Questions put to a nanobody against an actinomycete antibiotic biosynthesis monooxygenase

How does one small protein hold a surface that is greasy in one place and charged in the next? That is the problem posed here by an antibiotic biosynthesis monooxygenase from Actinomycetes. The target's Phe12, Leu63, Leu75, Val79 and Val89 offer oily surface that is best covered by something equally oily. Close by sit the positive Arg73 and the negative Asp80 and Asp81, and then a loop, Leu83 to Ala87, whose backbone can also form hydrogen bonds. A polar group that is buried without a partner costs energy, so a binder must cover the grease without stranding the charges.

The target sequence: MSQNPVVVTAVFQFRPDARDRVRDALRAAAARVHEEPGCELYALHEAEDRLVLVEKWASRRALDTHSAATAVRDLHARVDDLLLAPAEVTVLSPVPSGRPDRGAL

The binder is a nanobody, a single antibody domain that makes contact mostly through three loops, CDR1, CDR2 and CDR3. Residues are numbered sequentially along each chain as shown.

The starting nanobody: QVQLVETGGGLVQAGGSLRLSCATSGFDFSDYSMGWYRQAPGKERELVASIAPRGITHYADSVKGRFTISRDNAKNTISLEMNSLKPDDTAVYYCNIQSWYPTGDENWGQGTQVTVSS

Modelled complex:
Amino acid sequence: MSQNPVVVTAVFQFRPDARDRVRDALRAAAARVHEEPGCELYALHEAEDRLVLVEKWASRRALDTHSAATAVRDLHARVDDLLLAPAEVTVLSPVPSGRPDRGAL
Amino acid sequence: QVQLVETGGGLVQAGGSLRLSCATSGFDFSDYSMGWYRQAPGKERELVASIAPRGITHYADSVKGRFTISRDNAKNTISLEMNSLKPDDTAVYYCNIQSWYPTGDENWGQGTQVTVSS
């Protein structure tokens, strides 16, 4: 049983005219990713000049499987030409603190 | 299984040029974005340039205007033309499938050393 979950932030800086297309691609990907083994969170957020995913995976292995899965591959095909740079992905180890319901994802 | 073989590195004086090449096999090359990465001693590996299947490119700010990435889908190769080289470009250069996710050591080739002397 995996006991080391990981948290991910993914930042998509879209070209000025591509917000809606990137958002739609990410929403379509999310529907598929939510069914992947070990996905505990895949939550899309929007800022003025970028879209941000906050993710939680049950283990690093689950994340690695996701990174090579068809949902990610199809997402690349839809958005790679719409971004100002490759998406910025950061893999984080949780540091739980304080109340469990407020200090951890 | 994915295989990546980098060639074309060497010793060159500042201001010089090199052309790197990457031969690939074990995947449907024309479907993937590809990247050149570099790693200097004691530093993290960083993306230098990427090229999407349809040819759209991105470059790190430190190499814009000096480096050009290209791909040949018929030969499953990518290349990096490096001009106006600086000592700060000294690193081992690697090619790989461009992934948004940091990965460990799986699927990396041995790389090719580029050394730029002042």
């Amino acid at each position: 049983m995996s006991q080391n979950p990981v948290v991910v932030t993914a930042v998509f800086q879209f070209r000025p005219d591509a917000r809606d297309r990137v958002r739609d691609a990410l929403r379509a990907a999310a529907a598929r990713v939510h069914e992947e083994p070990g996905c505990e969170l895949y939550a899309l957020h929007e800022a003025e000049d970028r879209l941000v995913l906050v993710e939680k995976w049950a283990s690093r292995r689950a994340l690695d499987t996701h990174s090579a899965a068809t949902a990610v591959r199809d997402l690349h095909a839809r958005v790679d030409d719409l971004l100002l740079a490759p998406a910025e992905v950061t893999v984080l180890s949780p540091v739980p603190s304080g109340r469990p319901d407020r200090g951890a994802l | 299984q994915v295989q990546l073989v980098e060639t074309g590195g060497g010793l060159v004086q500042a201001g010089g040029s090199l052309r790197l090449s990457c031969a690939t096999s074990g995947f449907d090359f024309s479907d993937y974005s590809m990247g050149w990465y570099r790693q200097a001693p004691g530093k993290e590996r960083e993306l230098v340039a990427s090229i999407a299947p349809r040819g759209i490119t991105h470059y790190a700010d430190s190499v814009k205007g000096r480096f050009t990435i290209s791909r040949d889908n018929a030969k499953n190769t990518i290349s990096l033309e490096m001009n106006s080289l600086k000592p700060d470009d000294t690193a081992v250069y690697y090619c790989n499938i461009q992934s948004w996710y940091p990965t460990g050591d799986e699927n990396w080739g041995q790389g090719t050393q580029v050394t730029v002397s002042s």

The structures and the outcomes are all computed, not measured: each verdict on binding rests on interface scores taken from predicted structures. Each candidate is compared with the best design so far.

What happens if a ring facing a positive charge becomes a negative charge? In CDR1, the binder's Tyr32 lies against the target's Arg73, and the mutation is Y32E. On charge alone, glutamate looks like a natural partner for arginine. Yet the candidate ranks worse, and the starting design stays in place. The model finds no placement of Glu32 that can be trusted, so the contacts cannot say why the apparent match fails.

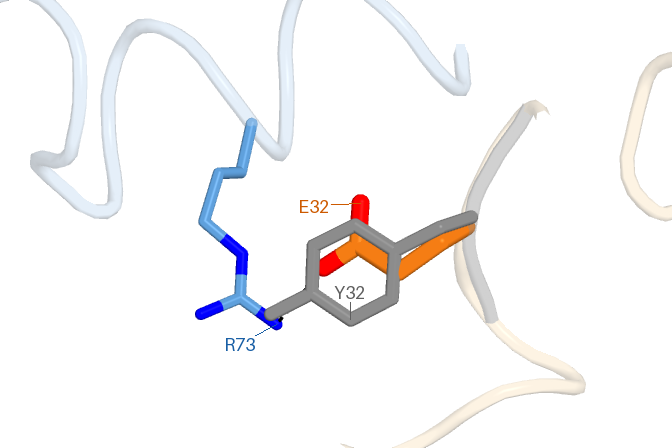
Close-up of Y32E, with the old side chain in gray, the new one in orange and the target's Arg73 in blue. Throughout, dashed lines are the polar contacts of just the one model drawn; the text follows the consensus of the predictions, so the two can differ.

Can a polar chain without a ring do the work of a tyrosine? The binder's Tyr101, in CDR3, packs on the target's Leu63, His66, Ser67 and Val89 and hydrogen-bonds to His66. The mutation is Y101Q. The candidate is inferior by the score and is not kept. No reliable pose emerges for Gln101. Glutamine can still hydrogen-bond, but it lacks the aromatic surface, which is probably what this partly oily pocket misses.

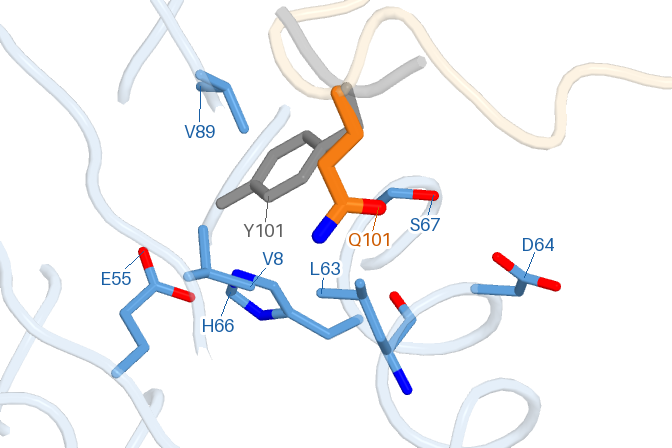
Close-up of Y101Q, laid onto the earlier design's pose, with the target's Val8, Glu55, Leu63, Asp64, His66, Ser67 and Val89.

And if the same tyrosine is cut back almost to nothing? Y101A takes away the ring and the hydroxyl together, and with them the means to make the contacts just described. This candidate, too, comes out behind in the prediction, and the best design so far is unchanged. Again the modelled position is not dependable. The likely reason is simple: alanine is too small to fill the space and has no side-chain group to bond with His66.

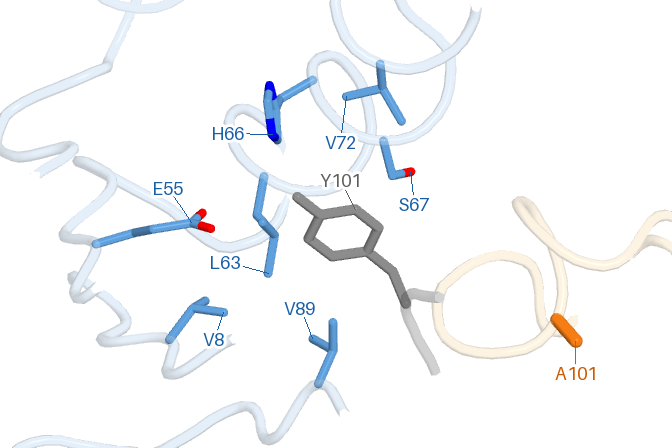
Close-up of Y101A, laid onto the earlier design's pose, with the target's Val8, Glu55, Leu63, His66, Ser67, Val72 and Val89.

Should a positive residue near a negative one be left alone? In CDR2, the binder's Arg54 is close to the target's Asp81 but makes only marginal contact. The mutation is R54L, which gives up the charge. The candidate is predicted to boost binding, and it becomes the best design so far. Leu54 now packs on Asp81, and its backbone hydrogen-bonds to that residue, while the binder's Trp100 and Pro102 lose their packing on the target's Val89. Since the new hydrogen bond comes from the main chain, the gain seems to owe more to a closer fit of the loop than to leucine's own chemistry.

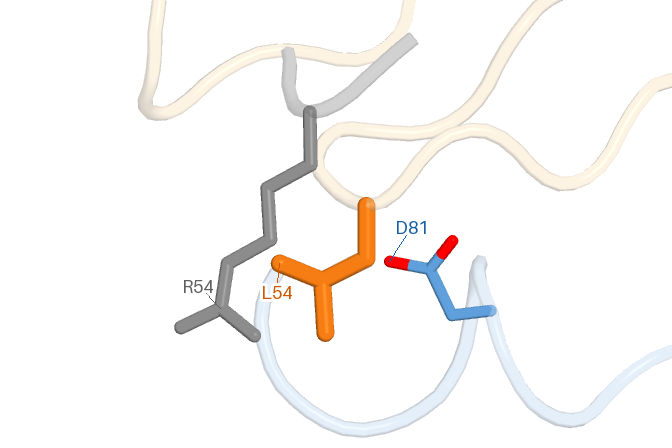
Close-up of R54L, with the target's Asp81.

Does Y32E fare differently now that Leu54 is in place? In this design, Tyr32 both packs on the target's Arg73 and hydrogen-bonds to it. With glutamate there, the candidate ranks far worse, and Tyr32 stays. Once more, the model gives no firm position for the new residue. Tyrosine has more to lose here than before, which may be part of the answer, but the opposite charges still bring no predicted benefit.

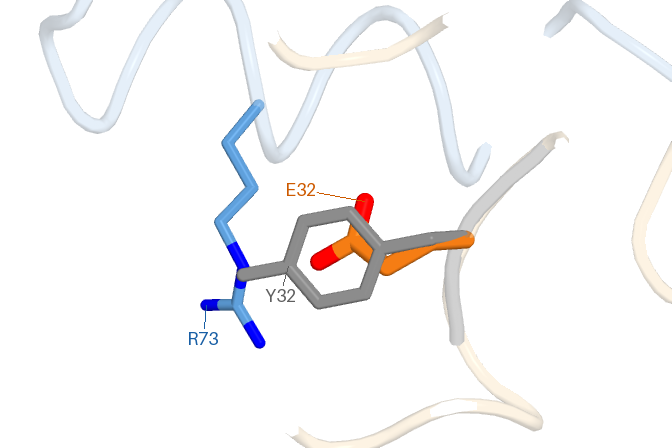
Close-up of Y32E in the design carrying Leu54, laid onto the earlier design's pose, with the target's Arg73.

What does an oily side chain do beside an acid? The binder's Ile56, in CDR2, packs on the target's Asp81, and its backbone hydrogen-bonds there. The mutation is I56T, similar in shape but with a hydroxyl. The candidate comes out ahead in the prediction and is carried forward. Thr56 keeps the packing and the backbone bond, and its side chain adds hydrogen bonds to both the side chain and the backbone of Asp81. Elsewhere, the binder's Trp100 gains a hydrogen bond to Asp80 and loses its packing on Pro86. A polar group that answers a polar neighbor is the probable advantage.

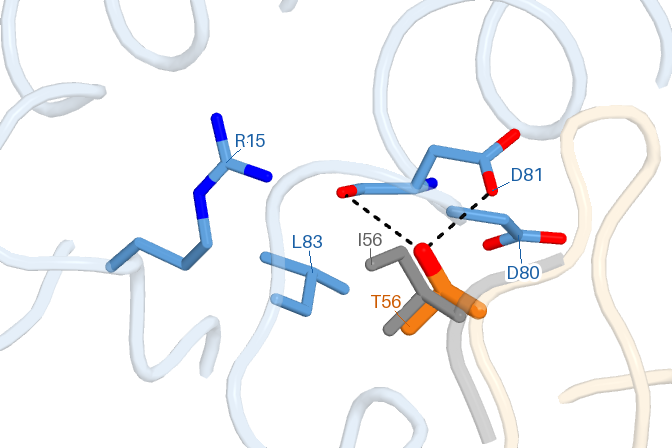
Close-up of I56T, with the target's Arg15, Asp80, Asp81 and Leu83.

Could a positive charge make more of Asp80? The binder's Ser33, in CDR1, hydrogen-bonds to that target residue, and the mutation is S33K. The candidate ranks far worse and is dropped. No credible pose comes with it. Lysine has the right charge for an aspartate but is much longer than serine, so a shortage of room is a reasonable suspicion.

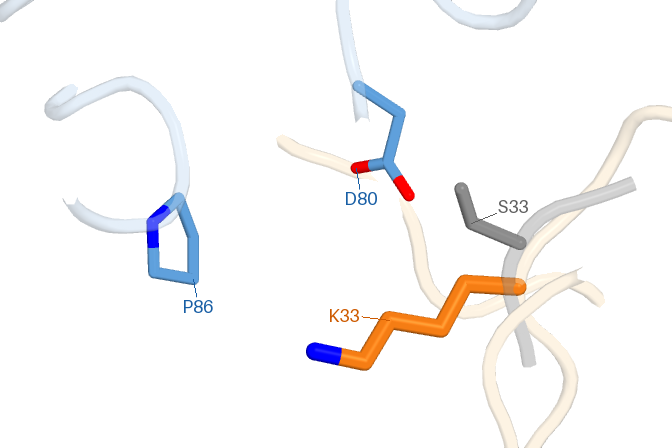
Close-up of S33K, with the target's Asp80 and Pro86.

Would arginine, the other long positive residue, do better at the same place? The mutation is S33R, again replacing the serine that hydrogen-bonds to Asp80. This candidate is also far inferior by the score, and Ser33 remains. Yet here the model does show a salt bridge to Asp80, a hydrogen bond to its backbone and packing on the target's Pro86. The binder's His58, meanwhile, loses its hydrogen bonds to the backbone of Leu83 and Leu84. Perhaps the bulky newcomer is accommodated only by disturbing its neighbors.

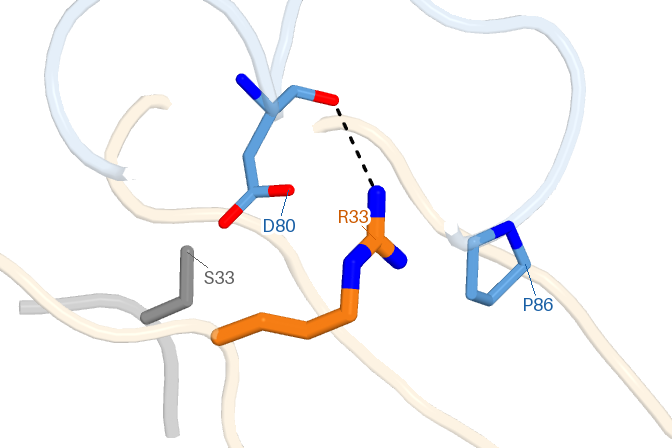
Close-up of S33R, with the target's Asp80 and Pro86.

Does a charge matter where there is hardly any contact? The binder's Asp31, in CDR1, only just reaches the target's Ala77. D31N removes the negative charge and keeps nearly the same size. The candidate ranks about level with the best design so far, which is retained. Asn31 sits as loosely against Ala77 as Asp31 did, so little changes at the interface, and little change in the ranking is what one would expect.

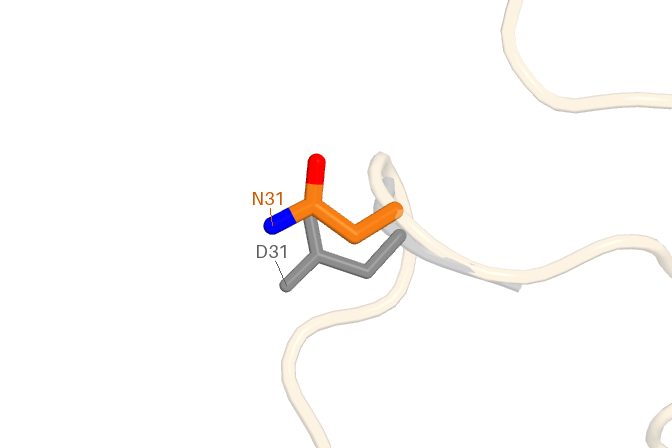
Close-up of D31N, where no target residue is near enough to be drawn.

How much rests on the tryptophan of CDR3? The binder's Trp100 packs on the target's Phe12, Leu75, His76, Val79 and Ala87 and hydrogen-bonds to Asp80. The mutation is W100N. The candidate is predicted to diminish binding by a large margin, and Trp100 stays. The model cannot place the asparagine with any confidence. A small polar side chain can hardly cover so much oily surface, which is the likeliest explanation.

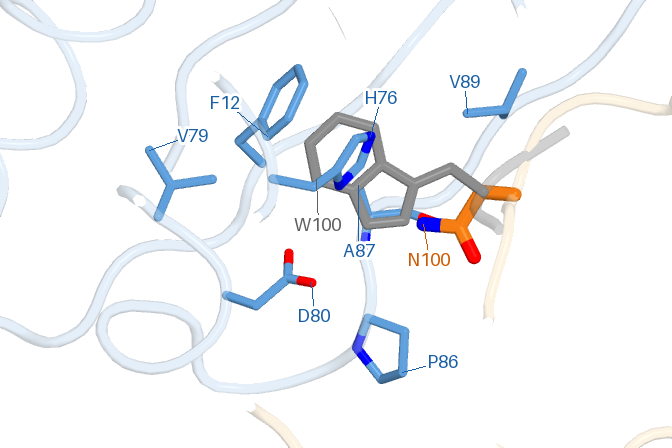
Close-up of W100N, with the target's Phe12, His76, Val79, Asp80, Pro86, Ala87 and Val89.

Can a lysine stand in for a histidine that reads the target's backbone? The side chain of the binder's His58, in CDR2, hydrogen-bonds to the backbone of Leu83 and Leu84, and it packs on Leu84, Ala85 and Pro86. With H58K, the candidate ranks worse and is set aside. Lys58 still packs along the loop, now touching Leu83 as well, but it hydrogen-bonds to the backbone of Asp80 instead. Losing the two bonds to the leucines probably costs more than the new one returns.

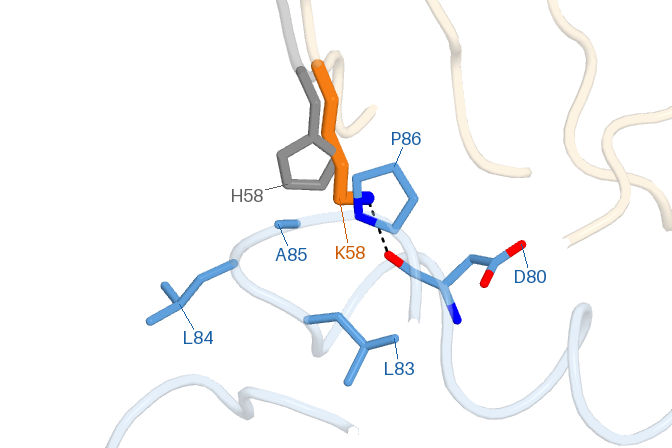
Close-up of H58K, with the target's Asp80, Leu83, Leu84, Ala85 and Pro86.

If Asp31 hardly touches the target, why not put something large there? D31W offers a broad aromatic surface beside the target's Ala77. The candidate comes out behind in the prediction, and Asp31 stays. Trp31 does pack on Ala77, while the binder's Trp100 gains a hydrogen bond to His76 and its Tyr101 packs on Val72. All of these look like gains, so the contacts do not explain the poorer rank.

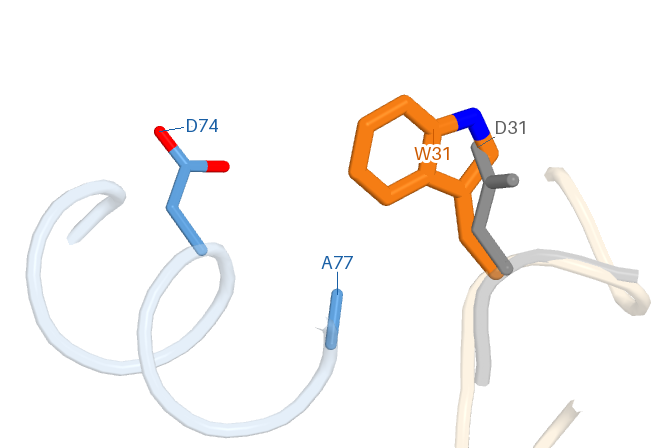
Close-up of D31W, with the target's Asp74 and Ala77.

What if the residue at position 33 is large and aromatic rather than charged? S33W again replaces the serine that hydrogen-bonds to Asp80. The candidate ranks far worse, and the serine is kept. Trp33 is well occupied in the model: it hydrogen-bonds with Asp80 and packs on Asp80, Leu84, Ala85 and Pro86. But the binder's Tyr32 loses its packing on Arg73, and its Ala52 loses Asp80 and Asp81. Size again seems to be the trouble, with new contacts bought at the expense of old ones.

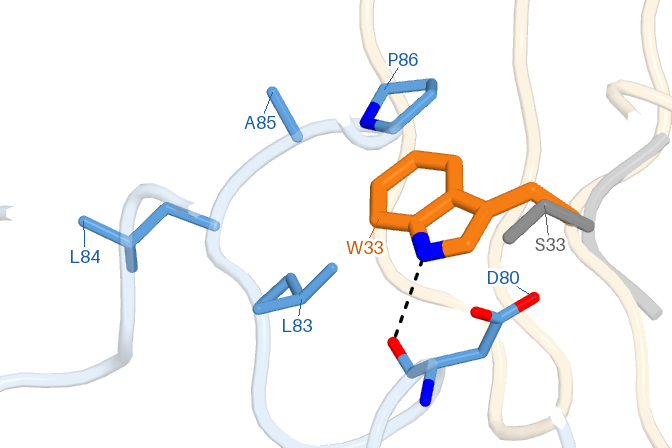
Close-up of S33W, with the old binder laid onto the new pose and the target's Asp80, Leu83, Leu84, Ala85 and Pro86.

Is there space to enlarge the alanine of CDR2? The binder's Ala52 packs on the target's Asp80 and Asp81, and the mutation is A52I. The candidate is far inferior by the score, so Ala52 stays. The prediction offers no pose worth relying on. Isoleucine is both bulkier and greasier than alanine, and either trait could count against it next to two acids.

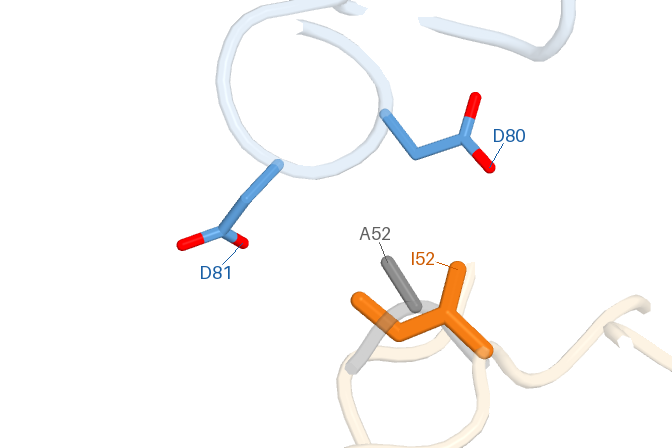
Close-up of A52I, with the target's Asp80 and Asp81.

Can a loosely placed glutamine be put to better use? The binder's Gln98, in CDR3, only grazes the target's His76, Asp80 and Pro86. The mutation is Q98F. The candidate is predicted to boost binding and becomes the best design so far. Phe98 packs on His76 and Pro86. A flat, oily ring probably suits these two neighbors better than a polar chain that has no firm partner.

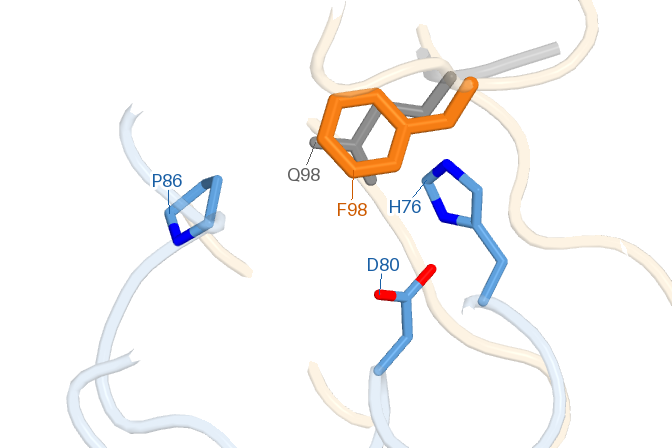
Close-up of Q98F, with the target's His76, Asp80 and Pro86.

Would a full positive charge serve Asp81 better than a hydroxyl? The binder's Thr56 packs on Asp81, bonds to it through its own backbone, and reaches both its side chain and its backbone with side-chain hydrogen bonds. The mutation is T56K. The candidate ranks worse, and Thr56 remains. Lys56 keeps the packing and the backbone bond but loses the side-chain ones, and the model shows no salt bridge in return. The binder's His58 also loses its bond to the backbone of Leu83. Opposite charge seems to be of little use unless the group actually engages its partner.

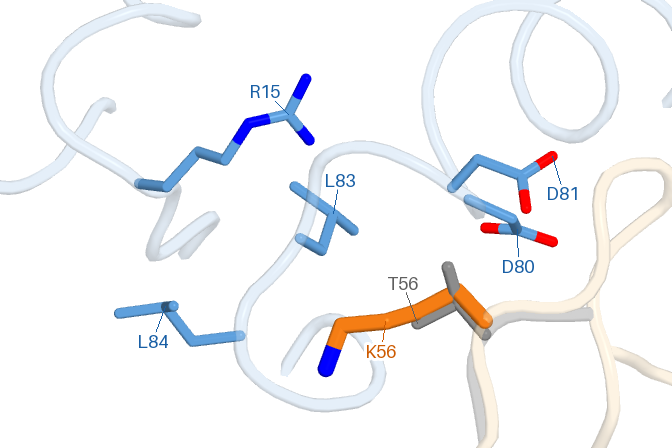
Close-up of T56K, with the target's Arg15, Asp80, Asp81, Leu83 and Leu84.

Is Y32E worth asking about again, now that Thr56 and Phe98 have joined Leu54? Tyr32 packs on the target's Arg73 in this design, without a hydrogen bond. This time the candidate comes out ahead in the prediction, and Glu32 is carried forward. The model now shows a salt bridge between Glu32 and Arg73, the pairing that charge alone would suggest. The same mutation ranked worse in two earlier designs, so its value appears to depend on its surroundings. Thr56 and Phe98 arrived in between, and nothing here separates their effects.

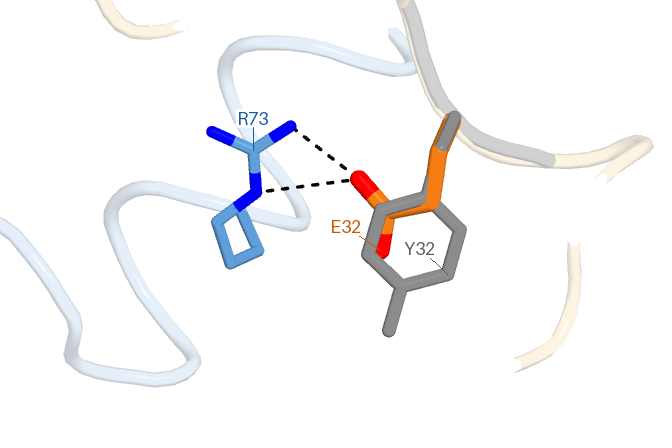
Close-up of Y32E in the design carrying Leu54, Thr56 and Phe98, with the target's Arg73.

Can position 33 take a ring that keeps the hydrogen bond? The binder's Ser33 still bonds to the target's Asp80, and the mutation is S33H. The candidate ranks far worse, and the serine is retained. His33 does hydrogen-bond to Asp80, and it packs there too, so a lost contact is not the cause. What it shares with the lysine, arginine and tryptophan tried before it is size, which remains the simplest inference.

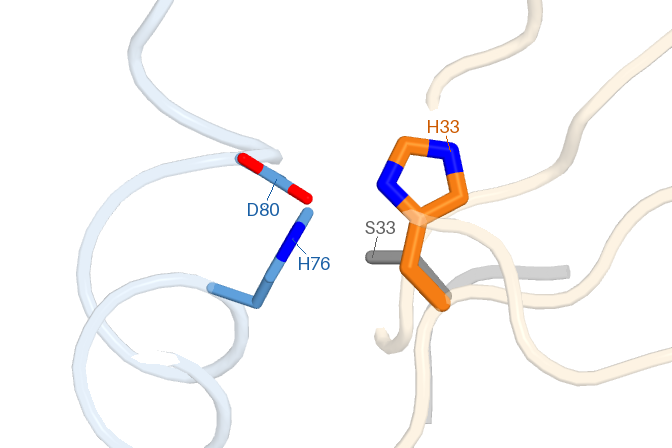
Close-up of S33H, with the target's His76 and Asp80.

Which design stands at the end? It is the one carrying Y32E + R54L + I56T + Q98F, and it ranks far better than the starting nanobody, with an interface the model predicts confidently.

The final design: QVQLVETGGGLVQAGGSLRLSCATSGFDFSDESMGWYRQAPGKERELVASIAPLGTTHYADSVKGRFTISRDNAKNTISLEMNSLKPDDTAVYYCNIFSWYPTGDENWGQGTQVTVSS

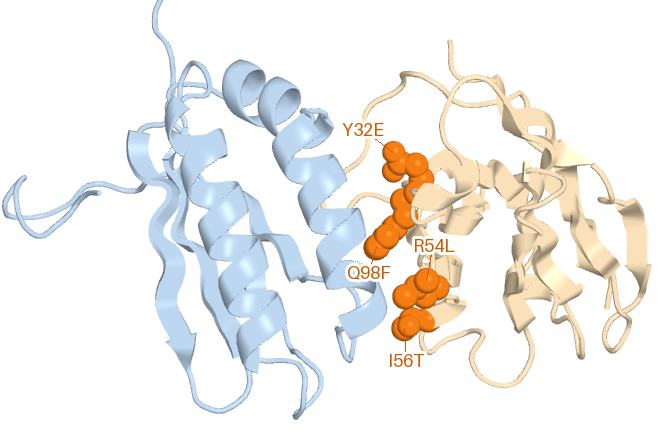
The whole final complex, with the target in pale blue, the binder in pale orange and the side chains that differ from the start as orange spheres.

So what does this target want from a binder, as far as the predictions can tell? They favor large aromatic residues in CDR3. Trp100 covers the oily patch around Phe12, Leu75 and Val79, Tyr101 fills the pocket by Leu63 and His66, and a phenylalanine at 98 lies against His76 and Pro86. Small or purely polar replacements at 100 and 101 are best avoided.

Around Asp80 and Asp81, they favor compact residues that fit closely: serine at 33, alanine at 52 and threonine at 56. Every larger side chain tried at 33 ranks far worse, even when it bonds to Asp80, and lysine at 56 gives up hydrogen bonds that threonine makes. Leucine at 54 is favored over arginine, apparently because the loop then settles against Asp81. At 58, histidine is preferred to lysine, probably for its hold on the backbone of Leu83 and Leu84.

Position 31 tolerates asparagine but not tryptophan. At 32, a negative residue can pair with Arg73, but it is favored only in the later design, so a mutation that fails in one setting may deserve a second test in another. The broader lesson is that matching charges on paper is not enough: the predictions seem to reward a charge only when it meets its partner without disturbing the fit around it.